Engineer: The target is CbiX, a cobalamin biosynthesis protein from Gammaproteobacteria.
Target sequence: MKALIILAHGSRRKESNLEVQKLSNQVKKLTRKEFEIVDCAFLEVTKPSLIDLVEKIILKNVSEITVFPYFLNSGVHITTDIPNIIENARAKHPSCKFILCPPIGAYKNMPELVIKQLKSI
Starting binder sequence: SLAEEFERQFGGLSIAVQIVIAVMFQALARQMHRETLKKVKSKKKRREVDDFFNDVDFEFDDMIDELEAMQ

This is the structural model for those sequences.
Amino acid sequence: MKALIILAHGSRRKESNLEVQKLSNQVKKLTRKEFEIVDCAFLEVTKPSLIDLVEKIILKNVSEITVFPYFLNSGVHITTDIPNIIENARAKHPSCKFILCPPIGAYKNMPELVIKQLKSI
Amino acid sequence: SLAEEFERQFGGLSIAVQIVIAVMFQALARQMHRETLKKVKSKKKRREVDDFFNDVDFEFDDMIDELEAMQ
């Protein structure tokens, strides 16, 4: 059983958090053959936290958890906070494989490619 | 093309991860569409912006459909 966590920063604006939930639901439908569990978590402000969701998912006898950071910016979260949380989870749950994906912002060329195509009109 | 560039960058990743990336870029493109329309004043230019982003959205739809079929 494999799980996917879409990880967002968390916002005081409910609309931002609801957009993440909607995106997660869309991804859940599209990836049912690979991921039996797809849900979103937040680093700050809004529940569930990444830690809370990991512990909840572990109770469901999951063998692999993939964490996809939905951030445009690199920073302390990407370079320190998230890796530390993942390493602690690995130590606590050694029978579960944890995969940390690069953040969406690491693929900067795709947004810029769209902008370049727009300018050619 | 957008599909060719996506394959070049992400074709080595699992199909499920490629789907996640494609869905997230489609969401970003829709956001770019809305923000661009706030800045465009001319009716002709607004139609051109709509046509461009609708084509991008269809390209992502097609990529996502193809990726889903490969699962």

Analyst: Every structure and every change in binding discussed here is computed; nothing has been measured.

Engineer: The first step is F6W/V23F. F6 sits in the binder's helix 1 and packs against the target's M110. V23, in the middle of helix 2, nestles among the target's L23, Q26 and V27. Would one anticipate the F6W/V23F variant to bind the target less well than the starting design?

Analyst: Yes, the predicted binding is much weaker, so the starting design remains the current lead. The model doesn't settle on a reliable position for either W6 or F23. Both new side chains are larger than the old ones, so crowding is a plausible reason, but the pair can't say which mutation matters more.

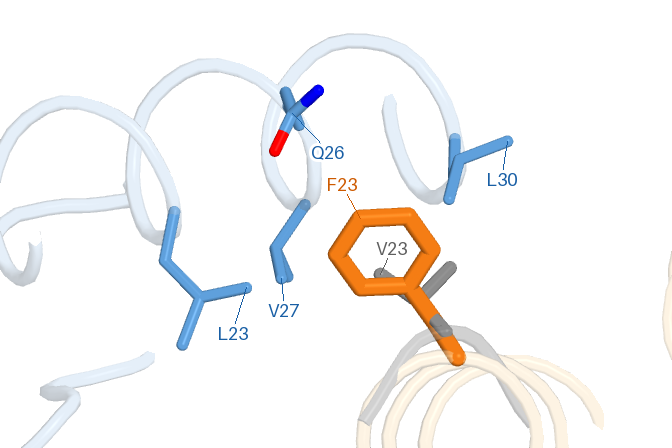
Close-up of V23F with the target's L23, Q26, V27 and L30; the old side chain is gray, the new one orange and the target's residues blue. In every panel, a dashed line is a polar contact in that particular model; the description keeps to bonds found in a majority of the models.

Engineer: Next is M24Y/K45L. M24, on helix 2, reaches into a greasy patch of the target: I6, L23, F68, Y70 and I104. K45, at the start of helix 3, only grazes the target's I121. Does M24Y/K45L sacrifice binding strength?

Analyst: Yes, some strength is predicted to be sacrificed, and the current lead stays. Y24 keeps Y70 and I104 and picks up L72, but gives up I6, L23 and F68. The binder's L28 also lets go of L72, while L45 does no more than K45 did. Tyrosine's polar hydroxyl may suit so oily a patch less well than methionine, though the two mutations aren't separated.

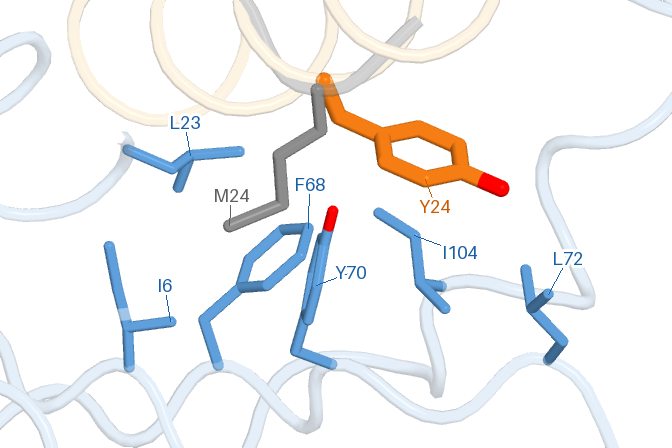
Close-up of M24Y with the target's I6, L23, F68, Y70, L72 and I104.

Engineer: Then A16F/F25V. A16, near the start of helix 2, touches the target's E34 and F35. F25, further along that helix, covers the target's I104, Y107, M110 and P111. Is the A16F/F25V variant predicted to be the better binder here?

Analyst: No, it is predicted to be worse, and the current lead is unchanged. V25 holds only M110, while F16 contacts K33 and E34 instead of E34 and F35. Two contacts elsewhere also go: E48 with the target's I121, and Q71 with its K33. Valine is much smaller than phenylalanine, which may explain the ground lost around position 25, but A16F could share the blame.

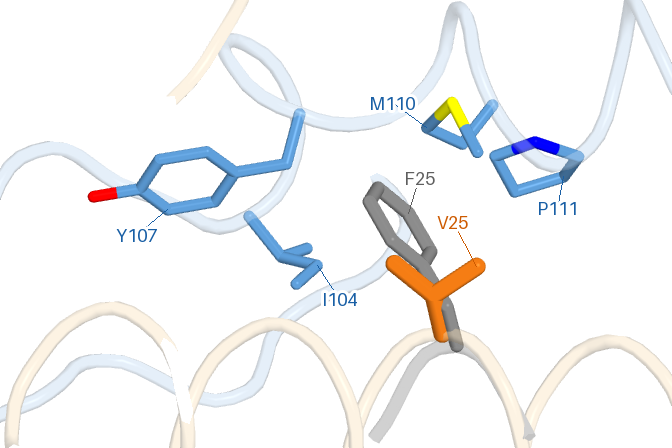
Close-up of F25V with the target's I104, Y107, M110 and P111.

Engineer: The next step is L2F/M24P. L2, at the beginning of helix 1, rests on the target's M110 and L113. M24 is the residue in the I6, L23, F68, Y70 and I104 patch. Does L2F/M24P render the binder less effective at binding the target?

Analyst: Yes, far less effective, by prediction; the current lead stays. Neither F2 nor P24 is placed with any confidence. Proline tends to break a helix when put in its middle, so M24P is a likely contributor, but L2F came with it and can't be cleared.

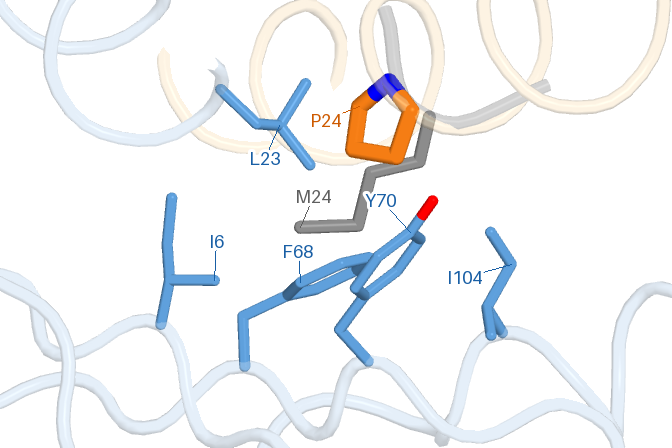
Close-up of M24P with the target's I6, L23, F68, Y70 and I104.

Engineer: Now A16P/F53I. A16 still touches the target's E34 and F35, and F53, on helix 3, packs against its L118. Is A16P/F53I likely to make the binder stickier toward the target?

Analyst: No, its predicted stickiness is about the same, and the pair isn't carried forward. P16 keeps E34 and F35, and I53 keeps L118; only Q71's contact with the target's K33 disappears. The preserved contacts fit the level prediction. Position 16 lies near the helix's start, where proline is usually easier to accommodate than in the middle.

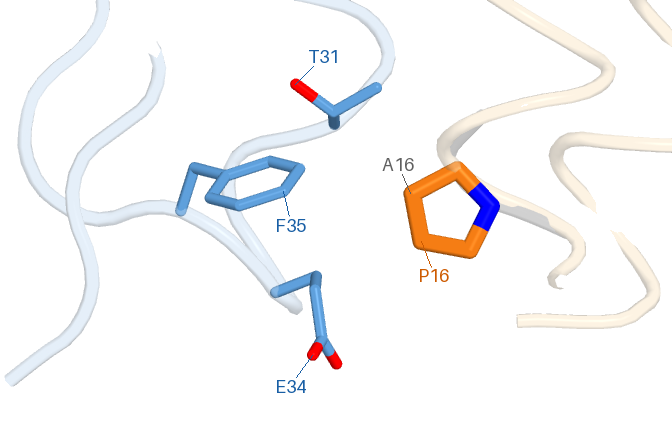
Close-up of A16P with the target's T31, E34 and F35.

Engineer: A single mutation follows, F25W. F25 covers the target's I104, Y107, M110 and P111. Does F25W favour binding or disfavour it?

Analyst: Neither, it seems: the predicted binding is about equal, and the current lead keeps F25. W25 stays against I104 and M110 but no longer holds Y107 or P111, and Q71 again loses K33. Tryptophan is also large, aromatic and mostly nonpolar, which may be why the swap costs so little.

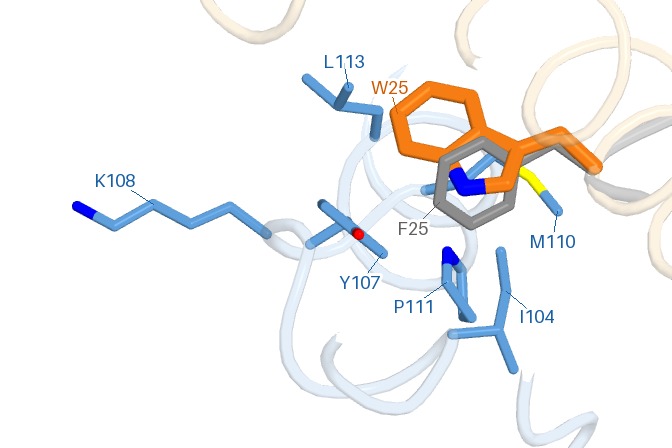
Close-up of F25W with the target's I104, Y107, K108, M110, P111 and L113.

Engineer: Next, F10V/Q31R. F10, at the end of helix 1, packs on the target's Y107. Q31, in the second half of helix 2, has no steady contact with the target. Would one anticipate the F10V/Q31R variant to bind the target less well than the current lead?

Analyst: No; the predicted binding is much better, and both mutations are carried into a new current lead. V10 still meets Y107, and R31 forms a salt bridge with the target's E19. On helix 1, E5 gains a hydrogen bond to N109 and Q9 gains contact with Y107, while A16 loses F35, E48 loses I121 and Q71 loses K33. The new pairing of opposite charges is one likely reason, but the credit can't be divided between the two mutations.

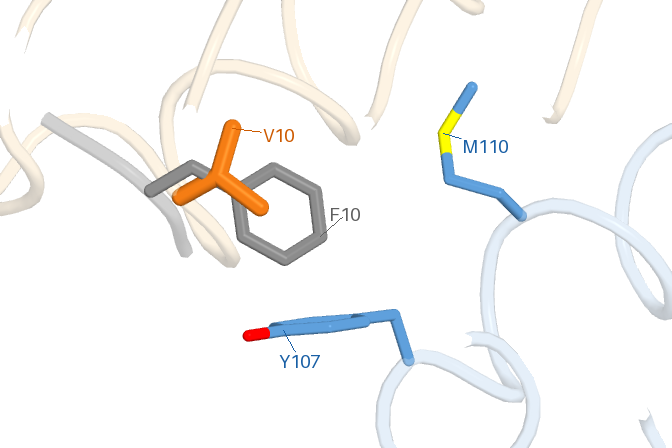
Close-up of F10V with the target's Y107 and M110.

Engineer: On that new lead comes I21L/Q71R. I21, on helix 2, packs against the target's F68, I104 and Y107. Q71, the binder's last residue, hydrogen-bonds to the backbone of the target's L30. Does I21L/Q71R sacrifice binding strength?

Analyst: Yes, a loss of strength is predicted, and the current lead stays. L21 no longer touches I104. R71 keeps the L30 hydrogen bond and adds a salt bridge with the target's E34, but it also sits near K33, another positive charge. That repulsion may offset the new bridge. Contacts from L2, L13 and I19 thin out too, and neither mutation can be singled out.

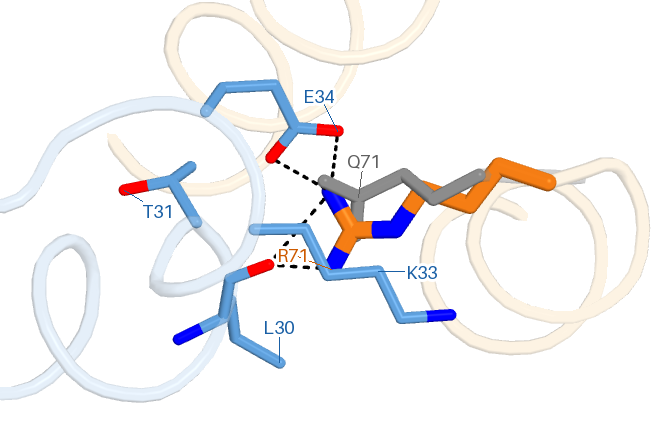
Close-up of Q71R with the target's L30, T31, K33 and E34.

Engineer: Then a small change, I64L. I64, on helix 3, packs on the target's L30. Is the I64L variant predicted to be the better binder here?

Analyst: Yes, it is predicted to be better, and L64 joins the current lead. As the only mutation in this step, it can take the credit. Yet L64 touches the same L30 as before, so the contacts don't explain the gain.

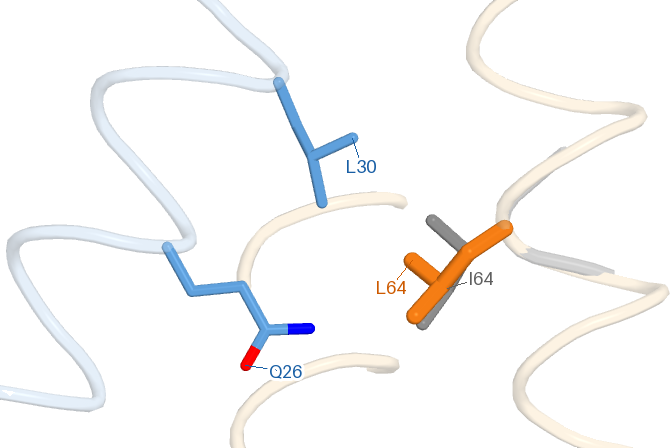
Close-up of I64L with the target's Q26 and L30.

Engineer: V23N/E68G is next. V23 sits against the target's L23, Q26 and V27, and E68, near the end of helix 3, packs on its L30. Does V23N/E68G render the binder less effective at binding the target?

Analyst: Yes, much less effective, by prediction, so the current lead holds. N23 gains a hydrogen bond to Q26 but loses L23, and G68, with no side chain, has no steady contact. A polar asparagine is probably a poor replacement for valine beside leucine and valine, though the loss at position 68 may weigh in as well.

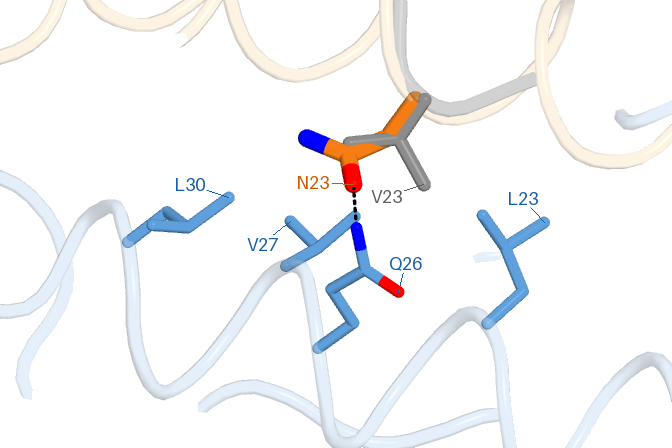
Close-up of V23N with the target's L23, Q26, V27 and L30.

Engineer: The following step is L28Q/R31Q. L28, on helix 2, packs on the target's Y70 and L72. R31 holds the salt bridge to the target's E19. Is L28Q/R31Q likely to make the binder stickier toward the target?

Analyst: No, it is predicted to be far less sticky, and the current lead stays. Q28 makes only glancing contacts, Q31 has nothing steady, and I21 slips off the target's I104. The step removes a greasy side chain and a charge pairing together. Either loss could plausibly hurt, and their shares are unknown.

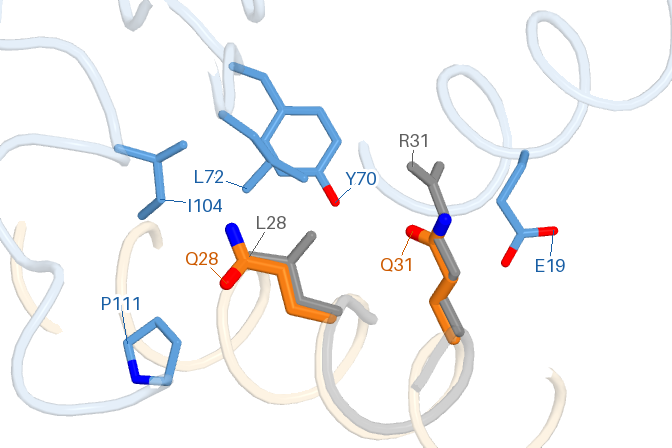
Close-up of L28Q and R31Q with the target's E19, Y70, L72, I104 and P111.

Engineer: M24E comes alone. In the current lead, M24 packs on the target's I6, F68, Y70 and I104. Does M24E favour binding or disfavour it?

Analyst: It strongly disfavours binding, according to the prediction, and M24 stays in the current lead. E24 keeps Y70 and I104 and touches L23, but it loses I6 and F68, and I21 loses I104. The likely problem is a negative charge placed among mostly oily residues that offer it no partner.

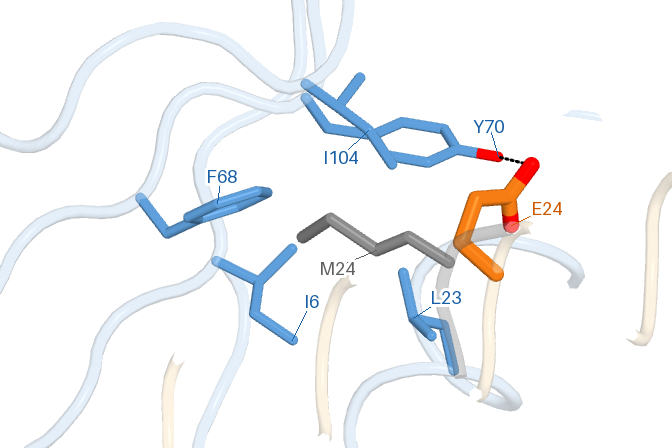
Close-up of M24E with the target's I6, L23, F68, Y70 and I104.

Engineer: Now V10F/R31Q, which puts back the starting residues at both positions. V10 touches the target's Y107, and R31 bridges to its E19. Would one anticipate the V10F/R31Q variant to bind the target less well than the current lead?

Analyst: Yes, the predicted binding is much weaker, and the current lead keeps V10 and R31. F10 still packs on Y107, but Q31 has no steady contact, E5 loses N109 and Q9 loses Y107. Losing the charge pair with E19 is a reasonable suspect. This agrees with the earlier predicted gain from the opposite swap, but again the two positions move together.

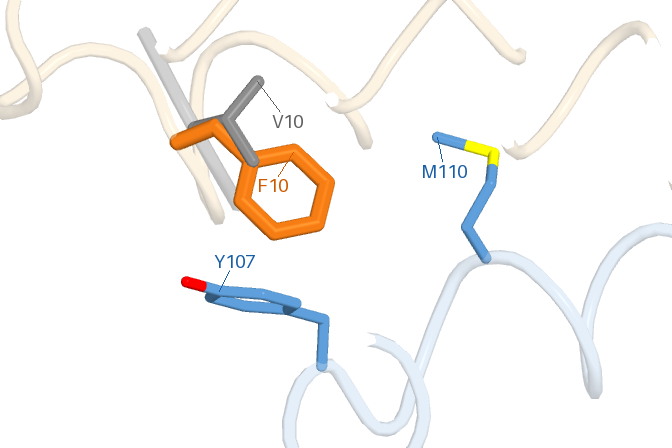
Close-up of V10F with the target's Y107 and M110.

Engineer: Next is F6R by itself. F6, on helix 1, packs on the target's M110. Does F6R sacrifice binding strength?

Analyst: Yes, a large share of the strength is predicted to go, and the current lead stays. R6 only brushes M110, and Q9 and L13 both lose the target's Y107, while A16 regains F35. A charged arginine is probably a poor match for a nonpolar methionine.

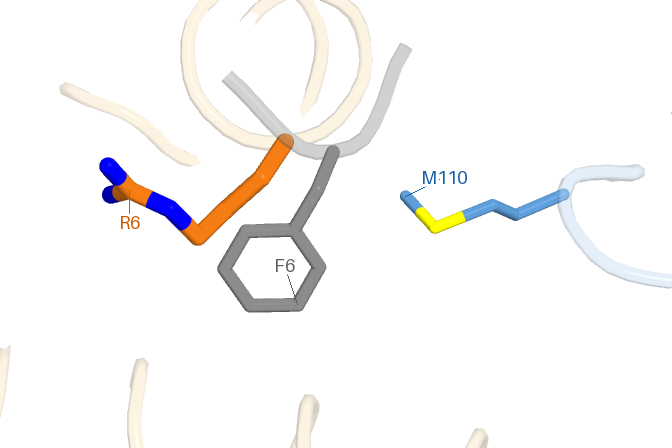
Close-up of F6R with the target's M110.

Engineer: Another single mutation, I21D. I21 packs on the target's F68, I104 and Y107. Is the I21D variant predicted to be the better binder here?

Analyst: No, it is predicted to be far worse, and I21 remains in the current lead. The model can't place D21 reliably, so there are no new contacts to read. Putting a charged, shorter side chain against this largely nonpolar surface is the likely fault.

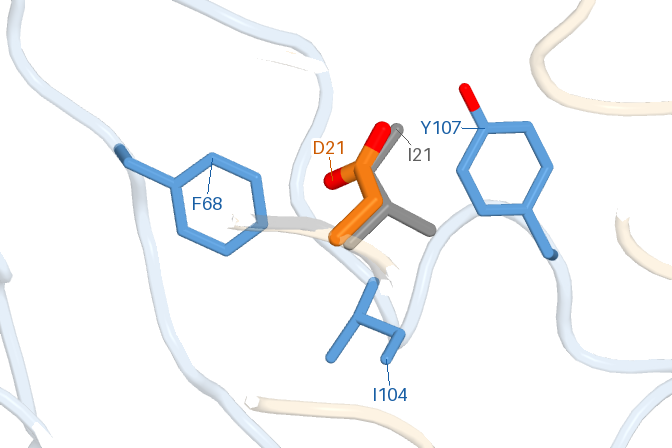
Close-up of I21D with the target's F68, I104 and Y107.

Engineer: Then R8K/V17M. R8, on helix 1, has no steady contact with the target, and V17, early in helix 2, barely reaches its F68. Does R8K/V17M render the binder less effective at binding the target?

Analyst: No, more effective, by prediction, and both mutations enter a new current lead. M17 now packs on F35 and F68, while K8 still touches nothing steadily. Q9 gains hydrogen bonds to the backbone of the target's K108 and N109, though E5 and M32 give up some packing. Methionine's longer nonpolar side chain probably helps it reach the two phenylalanines, but R8K isn't tested apart from it.

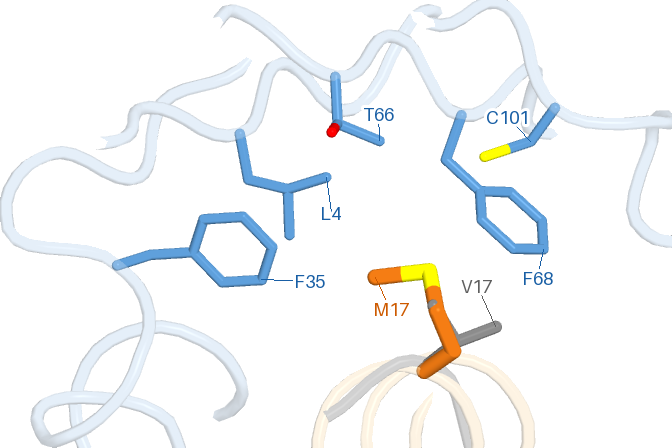
Close-up of V17M with the target's L4, F35, T66, F68 and C101.

Engineer: And L2A/R34E? L2 packs on the target's M110 and L113, and R34, on helix 2, shares the salt bridge to E19 with R31. Is L2A/R34E likely to make the binder stickier toward the target?

Analyst: No, it is predicted to be far less sticky, and the current lead stands. A2 keeps M110 but loses L113, and E34 has no steady contact. F6 loses M110 and Q9 loses its hydrogen bonds to the target's backbone, while M24, M32 and F53 pick up a few contacts. Swapping a positive charge for a negative one near E19 probably hurts, with the smaller A2 a possible second cause.

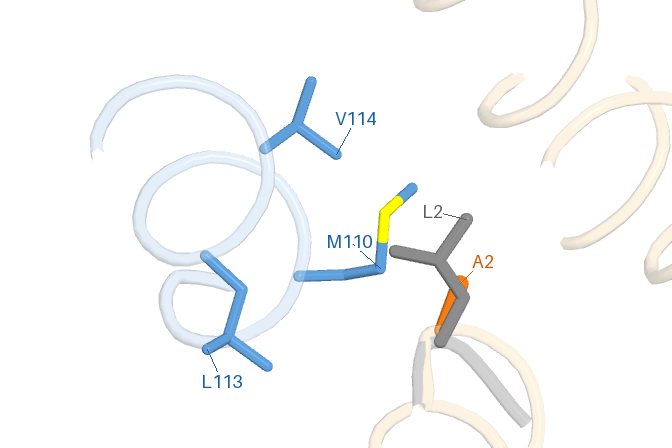
Close-up of L2A with the target's M110, L113 and V114.

Engineer: Which design ends up as the overall best?

Analyst: The one carrying F10V, Q31R, I64L, R8K and V17M, which is predicted to bind far better than the starting design.
Final binder sequence: SLAEEFEKQVGGLSIAMQIVIAVMFQALARRMHRETLKKVKSKKKRREVDDFFNDVDFEFDDMLDELEAMQ

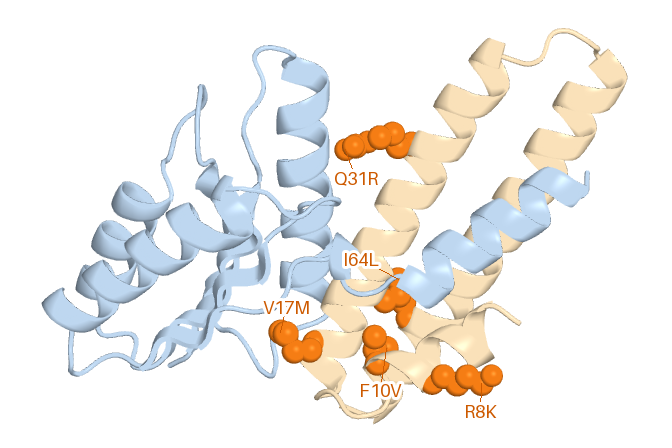
The whole final complex, with the target in pale blue, the binder in pale orange and the side chains that differ from the start as orange spheres.

Engineer: What does this target want from a binder?

Analyst: The predictions favor a greasy helix 2 laid across the target's nonpolar surface. The clearest evidence is at positions 24 and 21. M24 serves the patch of I6, F68, Y70 and I104, and glutamate alone is predicted to do great harm there; tyrosine and proline also do worse, each alongside another mutation. I21 faces F68, I104 and Y107, where aspartate alone is predicted to be very costly and leucine is part of a weaker pair.

Position 25 wants a large aromatic: phenylalanine and tryptophan come out level, while valine belongs to a weaker pair. Positions 23 and 28 appear to want valine and leucine, since every replacement tried there sits in a much weaker pair. On helix 1, F6 should stay nonpolar against M110, as arginine alone is predicted to be very harmful, and even tryptophan appears in a poor pair. L2 looks worth keeping, with the same doubt about paired mutations.

Near the target's E19, the predictions favor positive charge at positions 31 and 34. Every test there is paired, so the size of that benefit is uncertain. V10 travels with R31 in both directions, and M17 arrives with K8, so those are promising choices rather than proven ones. L64 is favored over isoleucine on its own, for no visible reason.

What to avoid is mainly charge facing the oily patches, and probably negative charge beside E19, proline in the middle of helix 2, and extra bulk at position 23.